The target is acylphosphatase from Oceanospirillum.

Target sequence: MQSIAKIALVKGRVQGVWYRKNTQQQALKLGLTGWAMNRKDGSVEVYAQGSNDAVDSLMQWLWKGSPLSRVDHVSIEQAEPVDITSFEVR

Starting nanobody (VHH), numbered sequentially along the chain: ELQLVESGGGLVQAGGSLTVSCAASGRSLSLYNMGWSRQAPGKERELVAVIDLGGIPVYADTVKGRFTISRDNAKNTLYLQMNSLKPEDTAMYYCAAEGPYGGDDLYWGQGTQVTVSG

Predicted structure:
């Protein structure tokens, strides 16, 4: 059975508040691979791949984020799976 | 490699004040978003204050108005001034660093114990 993948763009006060690290921790609990990456425009990009239920769980969690974050918007798109075995902070 | 060493913890009465410090070496603190986390016995680690590269602080609601984070880049040192301390502030306090693009998530050295009594 092939994994699914989604990519999200998270806007708000989401950099400098350990958002990426908290996303990584949540993703690992869900058994997901992918990454959380700071973009230069102040947003966080989150790519996640795994089971449909686990990916959707992470995507819902992104609205919560890290305790000190303020999440204003999460946009989500389908993505192609990639050959990656970890969840990275980029 | 960035190395972080916390100090300044101790025993203090409720309502009192204490400053903990984090001395950095190996790299400049100016390259990192910095923070303080704490862990009480039997609890999950909690990030209580952060300060970004531009000096803008953000605080957890549980400490807002009582704690002040600051950095002194010339001394390569991060501070947490804690006022109006409560017994629930009792924890091991850890200095933390986050690089803006990948990488250097240093959450703690050995930490410094803050105990607030009665």
């Amino acid at each position: 059975m092939q994994s699914i993948a989604k990519i999200a763009l998270v806007k708000g006060r989401v950099q400098g508040v350990w958002y990426r690290k908290n996303t990584q921790q949540q993703a690992l609990k869900l058994g997901l691979t992918g990454w959380a990456m700071n973009r230069k425009d102040g947003s966080v990009e989150v790519y996640a791949q795994g089971s449909n239920d686990a990916v959707d769980s992470l995507m819902q969690w992104l609205w919560k984020g890290s305790p000190l974050s303020r999440v204003d918007h999460v946009s989500i798109e389908q993505a192609e799976p990639v050959d990656i075995t970890s969840f990275e902070v980029r | 490699e960035l190395q972080l060493v916390e100090s300044g913890g101790g025993l203090v009465q409720a309502g009192g004040s204490l400053t903990v410090s984090c001395a950095a070496s190996g790299r400049s603190l100016s390259l990192y978003n910095m923070g303080w986390s704490r862990q009480a016995p039997g609890k999950e680690r909690e990030l209580v204050a952060v300060i970004d590269l531009g000096g803008i602080p953000v605080y957890a609601d549980t400490v807002k108005g009582r704690f002040t984070i600051s950095r002194d880049n010339a001394k390569n040192t991060l501070y947490l001034q804690m006022n109006s301390l409560k017994p629930e502030d009792t924890a091991m306090y850890y200095c933390a660093a986050e690089g803006p693009y990948g990488g250097d998530d240093l959450y703690w050295g050995q930490g410094t114990q803050v105990t607030v009594s009665g």

All structures and binding changes here come from computational modelling of the interface, not from measurement.

## Step 1: V50I+Y101F

The binder's V50, in CDR2, rests against target loop residues W18 and L68, and its Y101, in CDR3, lies against target N38. The two mutations together are predicted to impair binding, so the starting design remains the running best. I50 keeps both partners and adds target V17, while F101 trades N38 for target K40. Either the added bulk or the lost hydroxyl could be responsible.

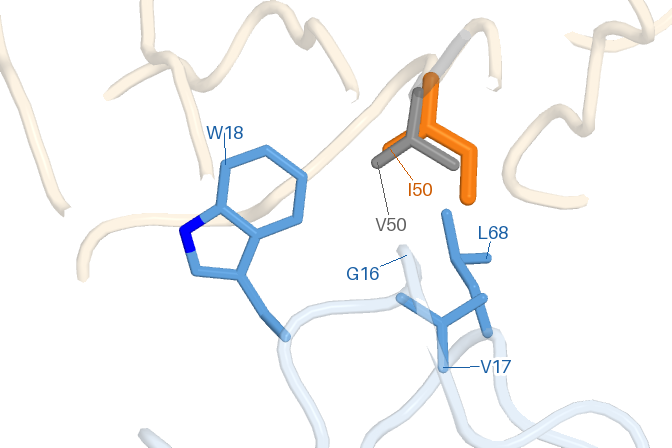
V50I beside target G16, V17, W18 and L68, with the old side chain gray, the new one orange and target residues blue. In every panel, a dashed line is a polar contact in that particular model; the text counts only contacts that most of the models share.

## Step 2: P100D+Y107Q

In CDR3, the backbone of P100 hydrogen-bonds to target R20 and N38, while Y107 makes no lasting contact. This variant is predicted to bind more weakly and is dropped. D100 keeps both hydrogen bonds and Q107 stays off the target, so the contacts do not explain the loss. Proline's rigidity may help shape the loop.

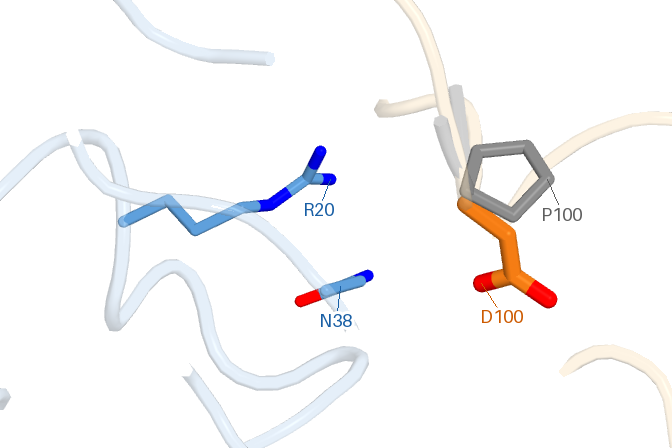
P100D with target R20 and N38.

## Step 3: M34Y+V50F

M34 in CDR1 only grazes target W18, whereas the binder's V50 sits against both W18 and target L68. The pair is predicted to impair binding severely and is discarded. The variant cannot be placed reliably on the target. Two new aromatic rings may crowd W18 or disturb the nanobody's own packing.

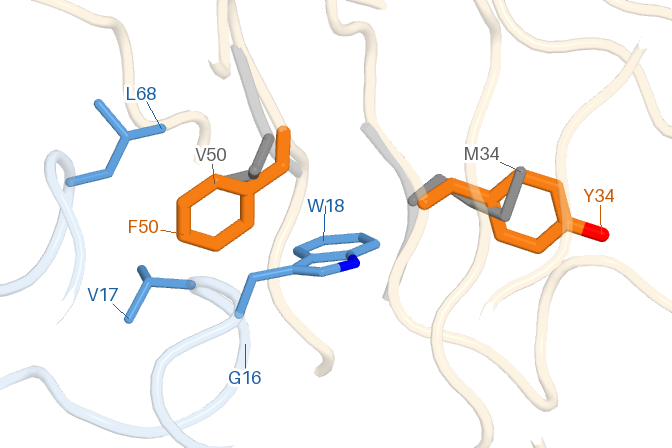
M34Y+V50F laid onto the earlier design's pose, near target G16, V17, W18 and L68.

## Step 4: G103P+L106Y

In CDR3, G103 brushes target V89, and L106 has no consistent partner on the target. Predicted binding improves, and the variant becomes the running best. Y106 lies against target W18, K21 and V89, while P103 lightly touches target V89 and R90. The broad tyrosine ring plausibly spans a surface that leucine covers poorly, and proline may steady the loop, but this step does not separate the two effects.

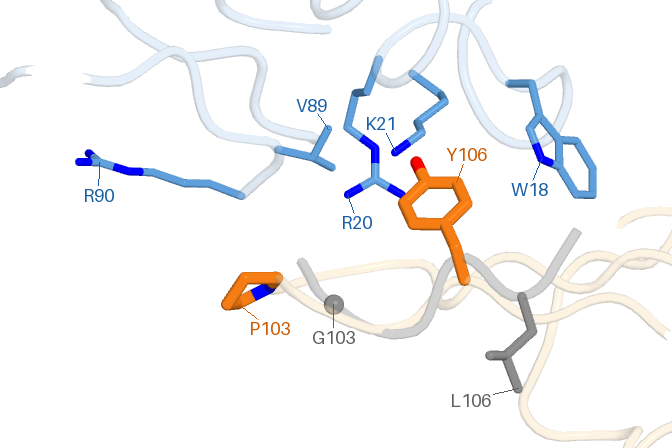
G103P+L106Y with target W18, R20, K21, V89 and R90.

## Step 5: G99A+Y106L

The binder's G99 hydrogen-bonds through its backbone to target R20, and its Y106 contacts target W18, K21 and V89. Binding is predicted to stay about the same, and the running best stands. A99 keeps the backbone bond, and L106 contacts W18 and K21 but not V89. Elsewhere, binder V58 gains contact with target L68, and binder D105 forms a salt bridge with K21. These gains may offset the loss of the ring.

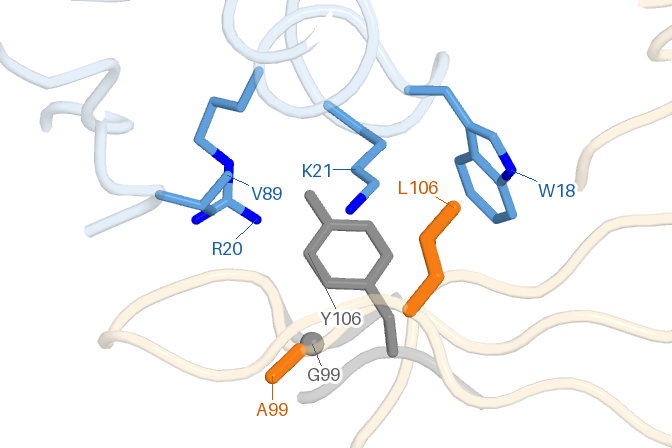
G99A+Y106L with target W18, R20, K21 and V89.

## Step 6: E98L

E98 in CDR3 leans on target W18 and forms a salt bridge with R20, on a target helix. With leucine here, the design is predicted to bind far more weakly, so E98 stays. No dependable bound arrangement emerges. Leucine offers a nonpolar surface but cannot pair with arginine, which suggests that the carboxylate is an anchor of the interface.

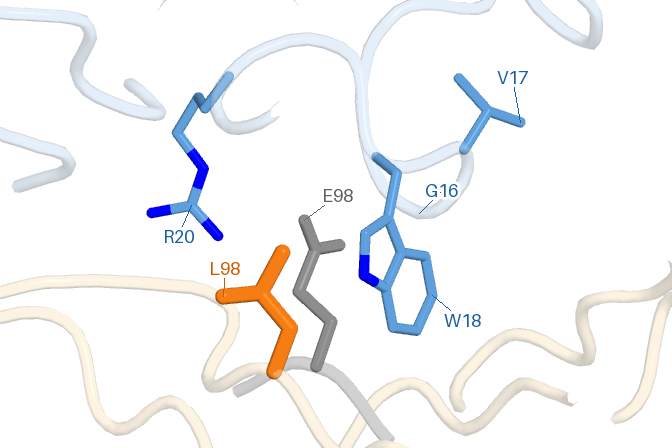
E98L with target G16, V17, W18 and R20.

## Step 7: G102S+Y106L

G102 in CDR3 skims target R20, V89 and R90, and the binder's Y106 covers target W18, K21 and V89. The combination is predicted to impair binding and is not kept. S102 retains only a light touch on R20, and L106 only just reaches W18 and K21. Thinner packing, without the compensating contacts of step 5, is a likely cause, though either mutation may contribute.

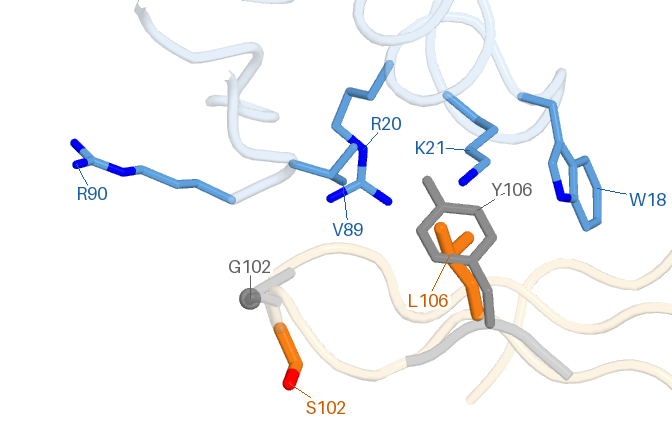
G102S+Y106L with target W18, R20, K21, V89 and R90.

## Step 8: Y101W

The binder's Y101 lies against N38, on a target strand. Tryptophan leaves predicted binding essentially unchanged, and the running best keeps tyrosine. W101 extends across target N38, R39 and K40. These are polar residues, and covering more of them with a larger ring may bring little net benefit.

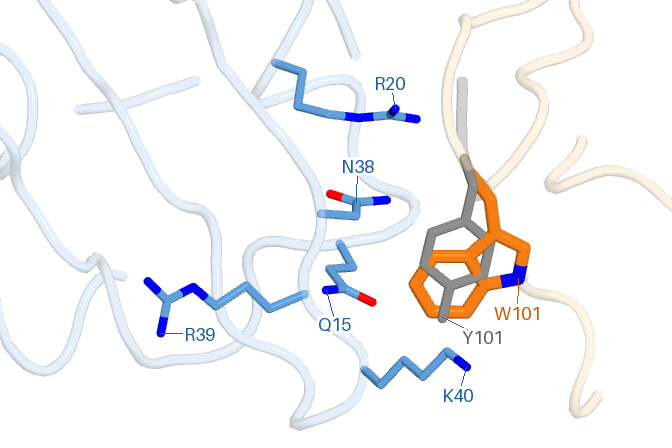
Y101W with target Q15, R20, N38, R39 and K40.

## Step 9: G99W

G99 in CDR3 meets target R20 through a backbone hydrogen bond. The mutation has no appreciable effect on predicted binding and is not carried forward. W99 makes the same bond and adds no contact, so its side chain probably points away from the target.

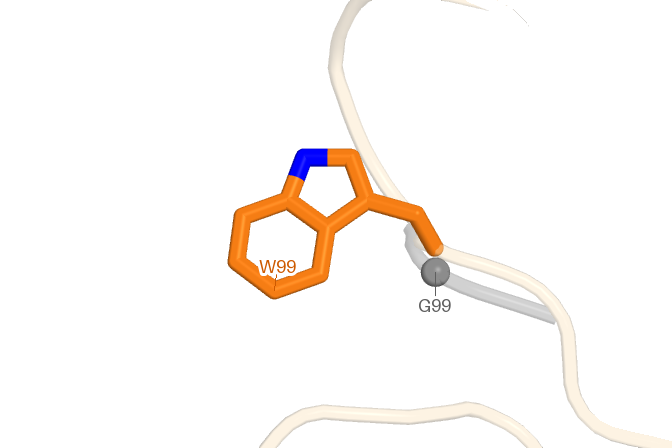
G99W, with no target residue close enough to be drawn.

## Step 10: A96Y+G99A

The small side chain of A96, in CDR3, sits against target W18, and the binder's G99 backbone bonds to target R20. A large loss of binding is predicted, and the variant is set aside. Y96 still touches W18 and A99 keeps its bond, but binder V50 and E98 lose their packing against W18, and binder Y106 loses target V89. Since position 99 tolerates even tryptophan, the likelier cause is Y96 wedging the surfaces apart.

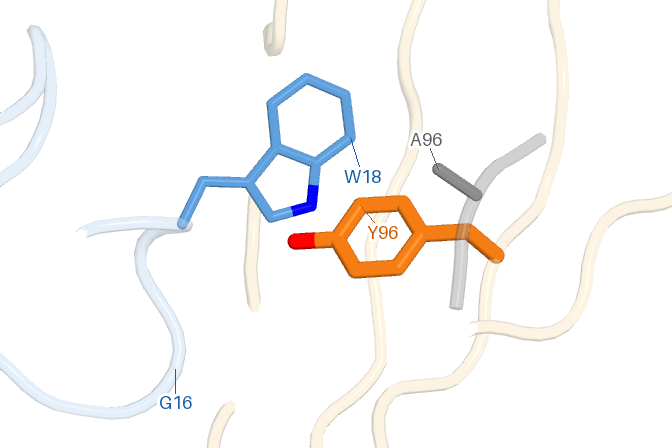
A96Y with target G16 and W18.

## Step 11: N33Y+Y106L

N33 in CDR1 contacts target G16, while the binder's Y106 spans target W18, K21 and V89. The variant is predicted to bind more weakly than the running best, which stays in place. Y33 keeps G16 and both rests against and hydrogen-bonds to target Q15, but L106 holds only W18. The packing lost in CDR3 may outweigh what CDR1 gains.

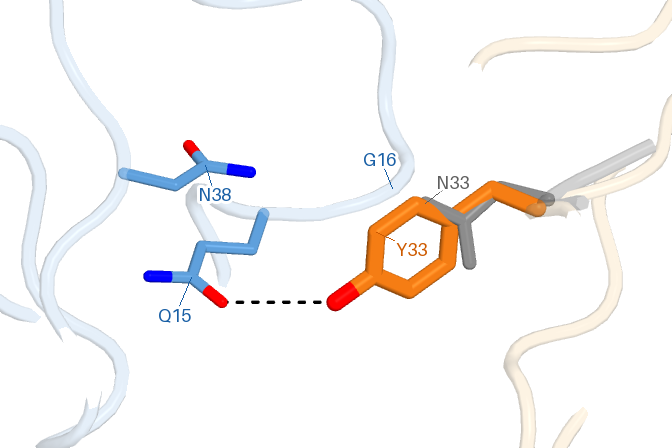
N33Y with target Q15, G16 and N38.

## Step 12: N33Y

The binder's N33, which touches target G16, is now mutated with Y106 left in place. This is predicted to improve binding, and N33Y joins the running best. Y33 again lies along target Q15 and G16 and hydrogen-bonds to Q15, and binder E98 gains a hydrogen bond to the backbone of target W18. Tyrosine seems to suit this loop by offering a flat face and a polar group together. The variant differs from that of step 11 only at position 106, so in this setting the predictions favor tyrosine there over leucine.

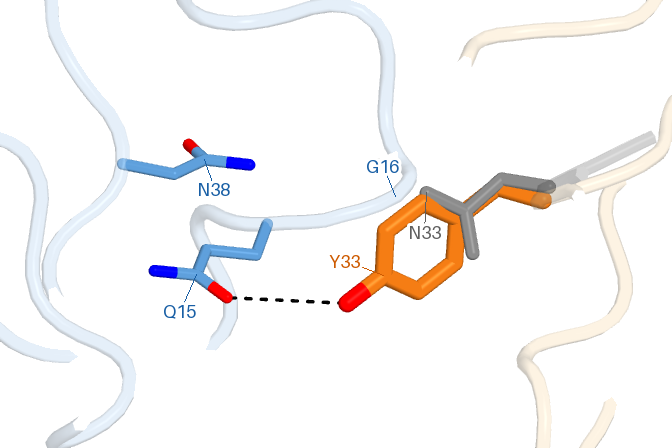
N33Y beside target Q15, G16 and N38.

## Step 13: V50Y+G102F

The binder's V50 contacts target W18 and L68, and its G102 grazes target R20, V89 and R90. The mutations are predicted to impair binding greatly, and neither is kept. The complex is too uncertain for contacts to be assigned. All three enlargements of V50 so far accompany a predicted loss, suggesting limited room beside W18, although each comes with a second mutation.

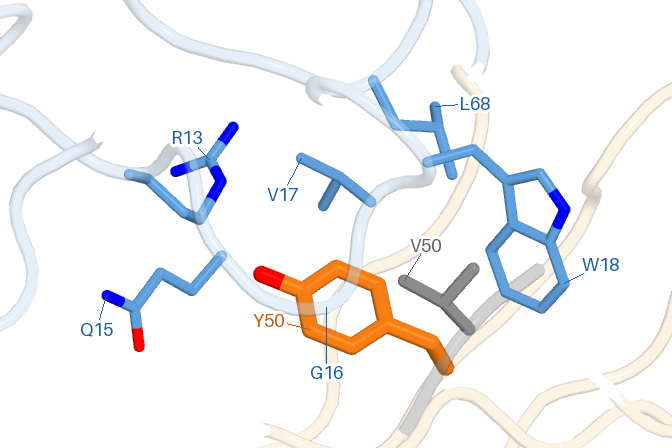
V50Y with target R13, Q15, G16, V17, W18 and L68.

## Step 14: L31D

L31 in CDR1 has no persistent contact with the target. The variant is predicted to bind about as tightly as the running best and is not adopted. D31 finds no partner either, so the new charge probably lies too far from the target to matter.

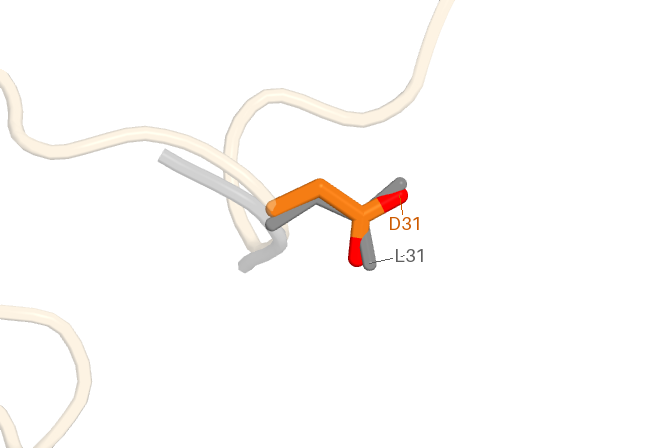
L31D, with no target residue near enough to show.

## Step 15: L31G+G99A

The binder's L31 lies outside the interface, and its G99 backbone bonds to target R20. Predicted binding holds level, leaving the running best as it is. G31 makes no stable contact and A99 preserves the bond. Binder E98 loses its hydrogen bond to the target W18 backbone, which suggests that this bond contributes little.

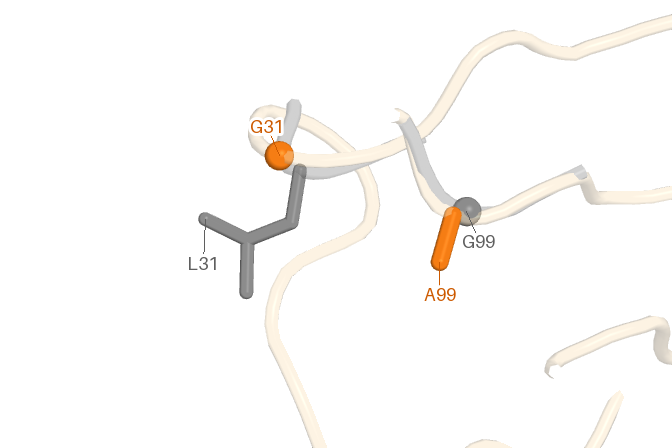
L31G+G99A, with no target residue close enough to be drawn.

## Step 16: L29I

L29 in CDR1 does not engage the target in any steady way. No real change in binding is predicted, and the running best is unchanged. I29 also stays clear of the target, as might be expected of a conservative swap away from the interface.

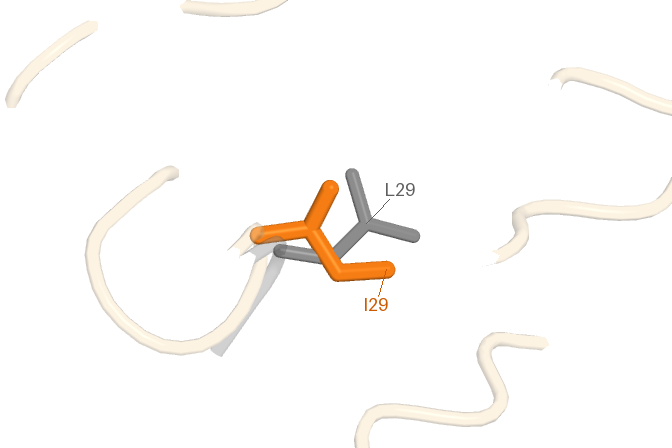
L29I, with no target residue near enough to appear.

## Step 17: G99F

The binder's G99 contributes a backbone hydrogen bond to target R20. With phenylalanine, predicted binding is much the same, and glycine is retained. F99 keeps the bond. Binder P100 regains a backbone bond to R20 that the running best lacks, and binder D104 gains a salt bridge with target K21 and contact with target V89. Binder E98 loses its bond to the target W18 backbone. The loop appears to rearrange without net benefit.

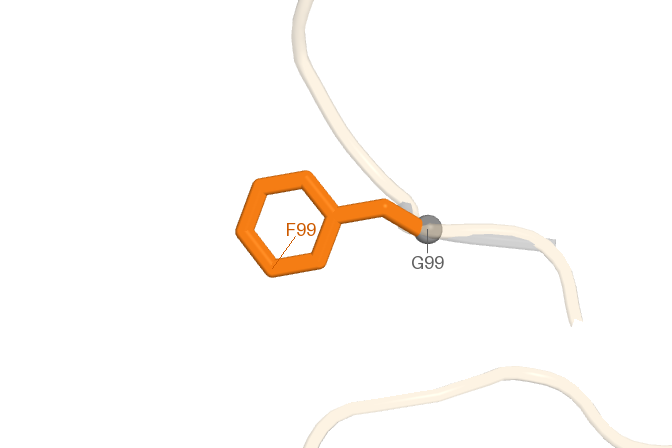
G99F, with no target residue close enough to show.

## Step 18: G102N

G102 in CDR3 lightly touches target R20, V89 and R90. Asparagine is predicted to leave binding about where it is, and is not taken up. N102 has no steady partner, while binder P100 recovers its backbone bond to R20. The polar side chain may simply face the solvent.

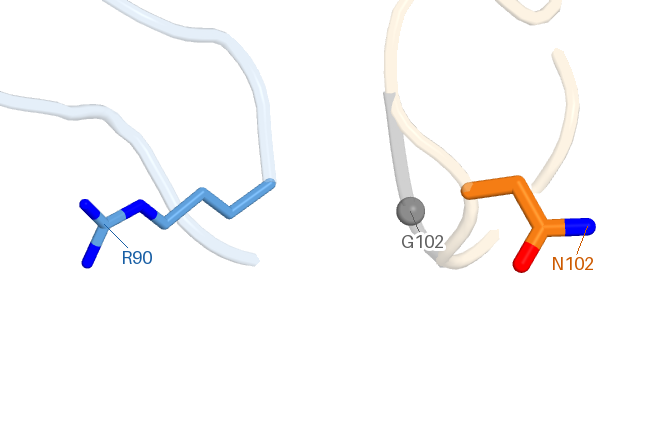
G102N with target R90.

## Step 19: L29I+G102V

The binder's L29 sits away from the interface, and its G102 brushes target R20, V89 and R90. The variant is predicted to bind more tightly and becomes the running best. I29 remains off the target, and V102 only grazes R20 and R90. The gains lie nearby: binder Y101 reaches target K40, binder P103 settles against target R90, and binder D104 forms a backbone-to-backbone hydrogen bond with target V89. Binder E98 loses its bond to the target W18 backbone.

Because L29I alone is neutral in step 16, G102V is the likely driver. Branched valine may restrict the loop to a shape that presents its neighbors better, which asparagine apparently does not.

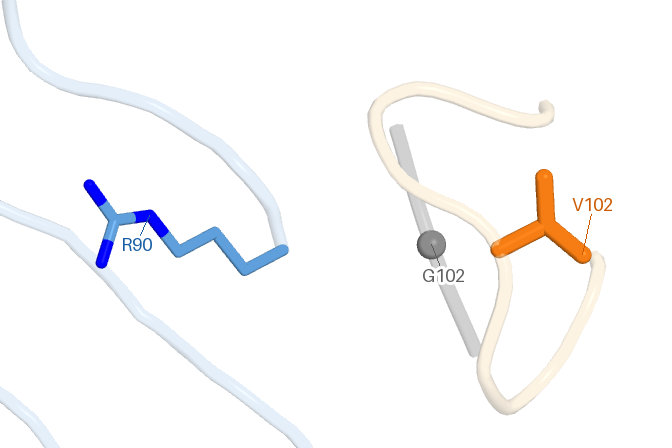
G102V with target R90.

## The final design

The best design overall is that of step 19, carrying L29I+N33Y+G102V+G103P+L106Y. It is predicted to bind far more tightly than the starting nanobody, and its interface is modelled with confidence.

Final sequence: ELQLVESGGGLVQAGGSLTVSCAASGRSISLYYMGWSRQAPGKERELVAVIDLGGIPVYADTVKGRFTISRDNAKNTLYLQMNSLKPEDTAMYYCAAEGPYVPDDYYWGQGTQVTVSG

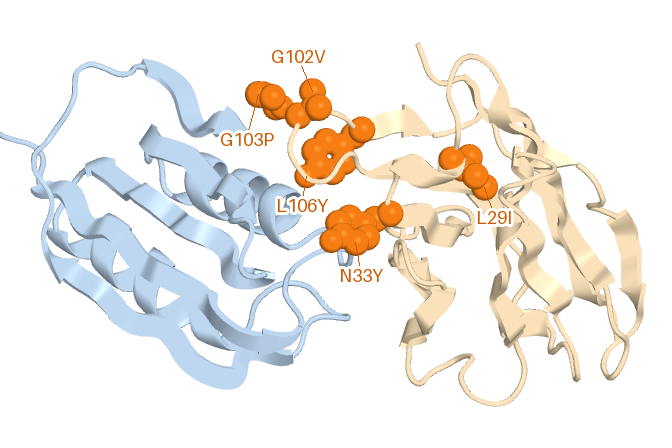
The whole final complex, with the target pale blue, the binder pale orange and side chains that differ from the start as orange spheres.

## What this target wants from a binder

The predictions favor a close, uncrowded fit around target W18. Binder L47 and V50 supply aliphatic contact with W18 and target L68, while binder A96, E98 and Y106 also surround W18, and binder V58 rests on target R13. Position 98 is best left as glutamate, which pairs with target R20. Positions 50 and 96 appear to need small nonpolar side chains.

Tyrosine is favored at binder position 33, against target Q15 and G16, and at 106, across target W18, K21 and V89. Within CDR3, backbone shape seems to matter as much as side-chain contact. The binder's G99 and P100 backbones bond to target R20 and N38 respectively, and its Y101 covers target N38 and K40, with tryptophan an equal substitute where tried. With the restrictive V102 and P103 in the binder, P103 meets target R90, and D104 bonds to the backbone of target V89 and forms a salt bridge with target K21.

The predictions argue against replacing binder E98 with a nonpolar residue. They also disfavor aromatic bulk at 50 and 96 and aspartate at 100, though that evidence comes from paired mutations. The substitutions tried at binder positions 29, 31 and 99 appear to do little on their own, and added contacts at this site do not always bring tighter predicted binding.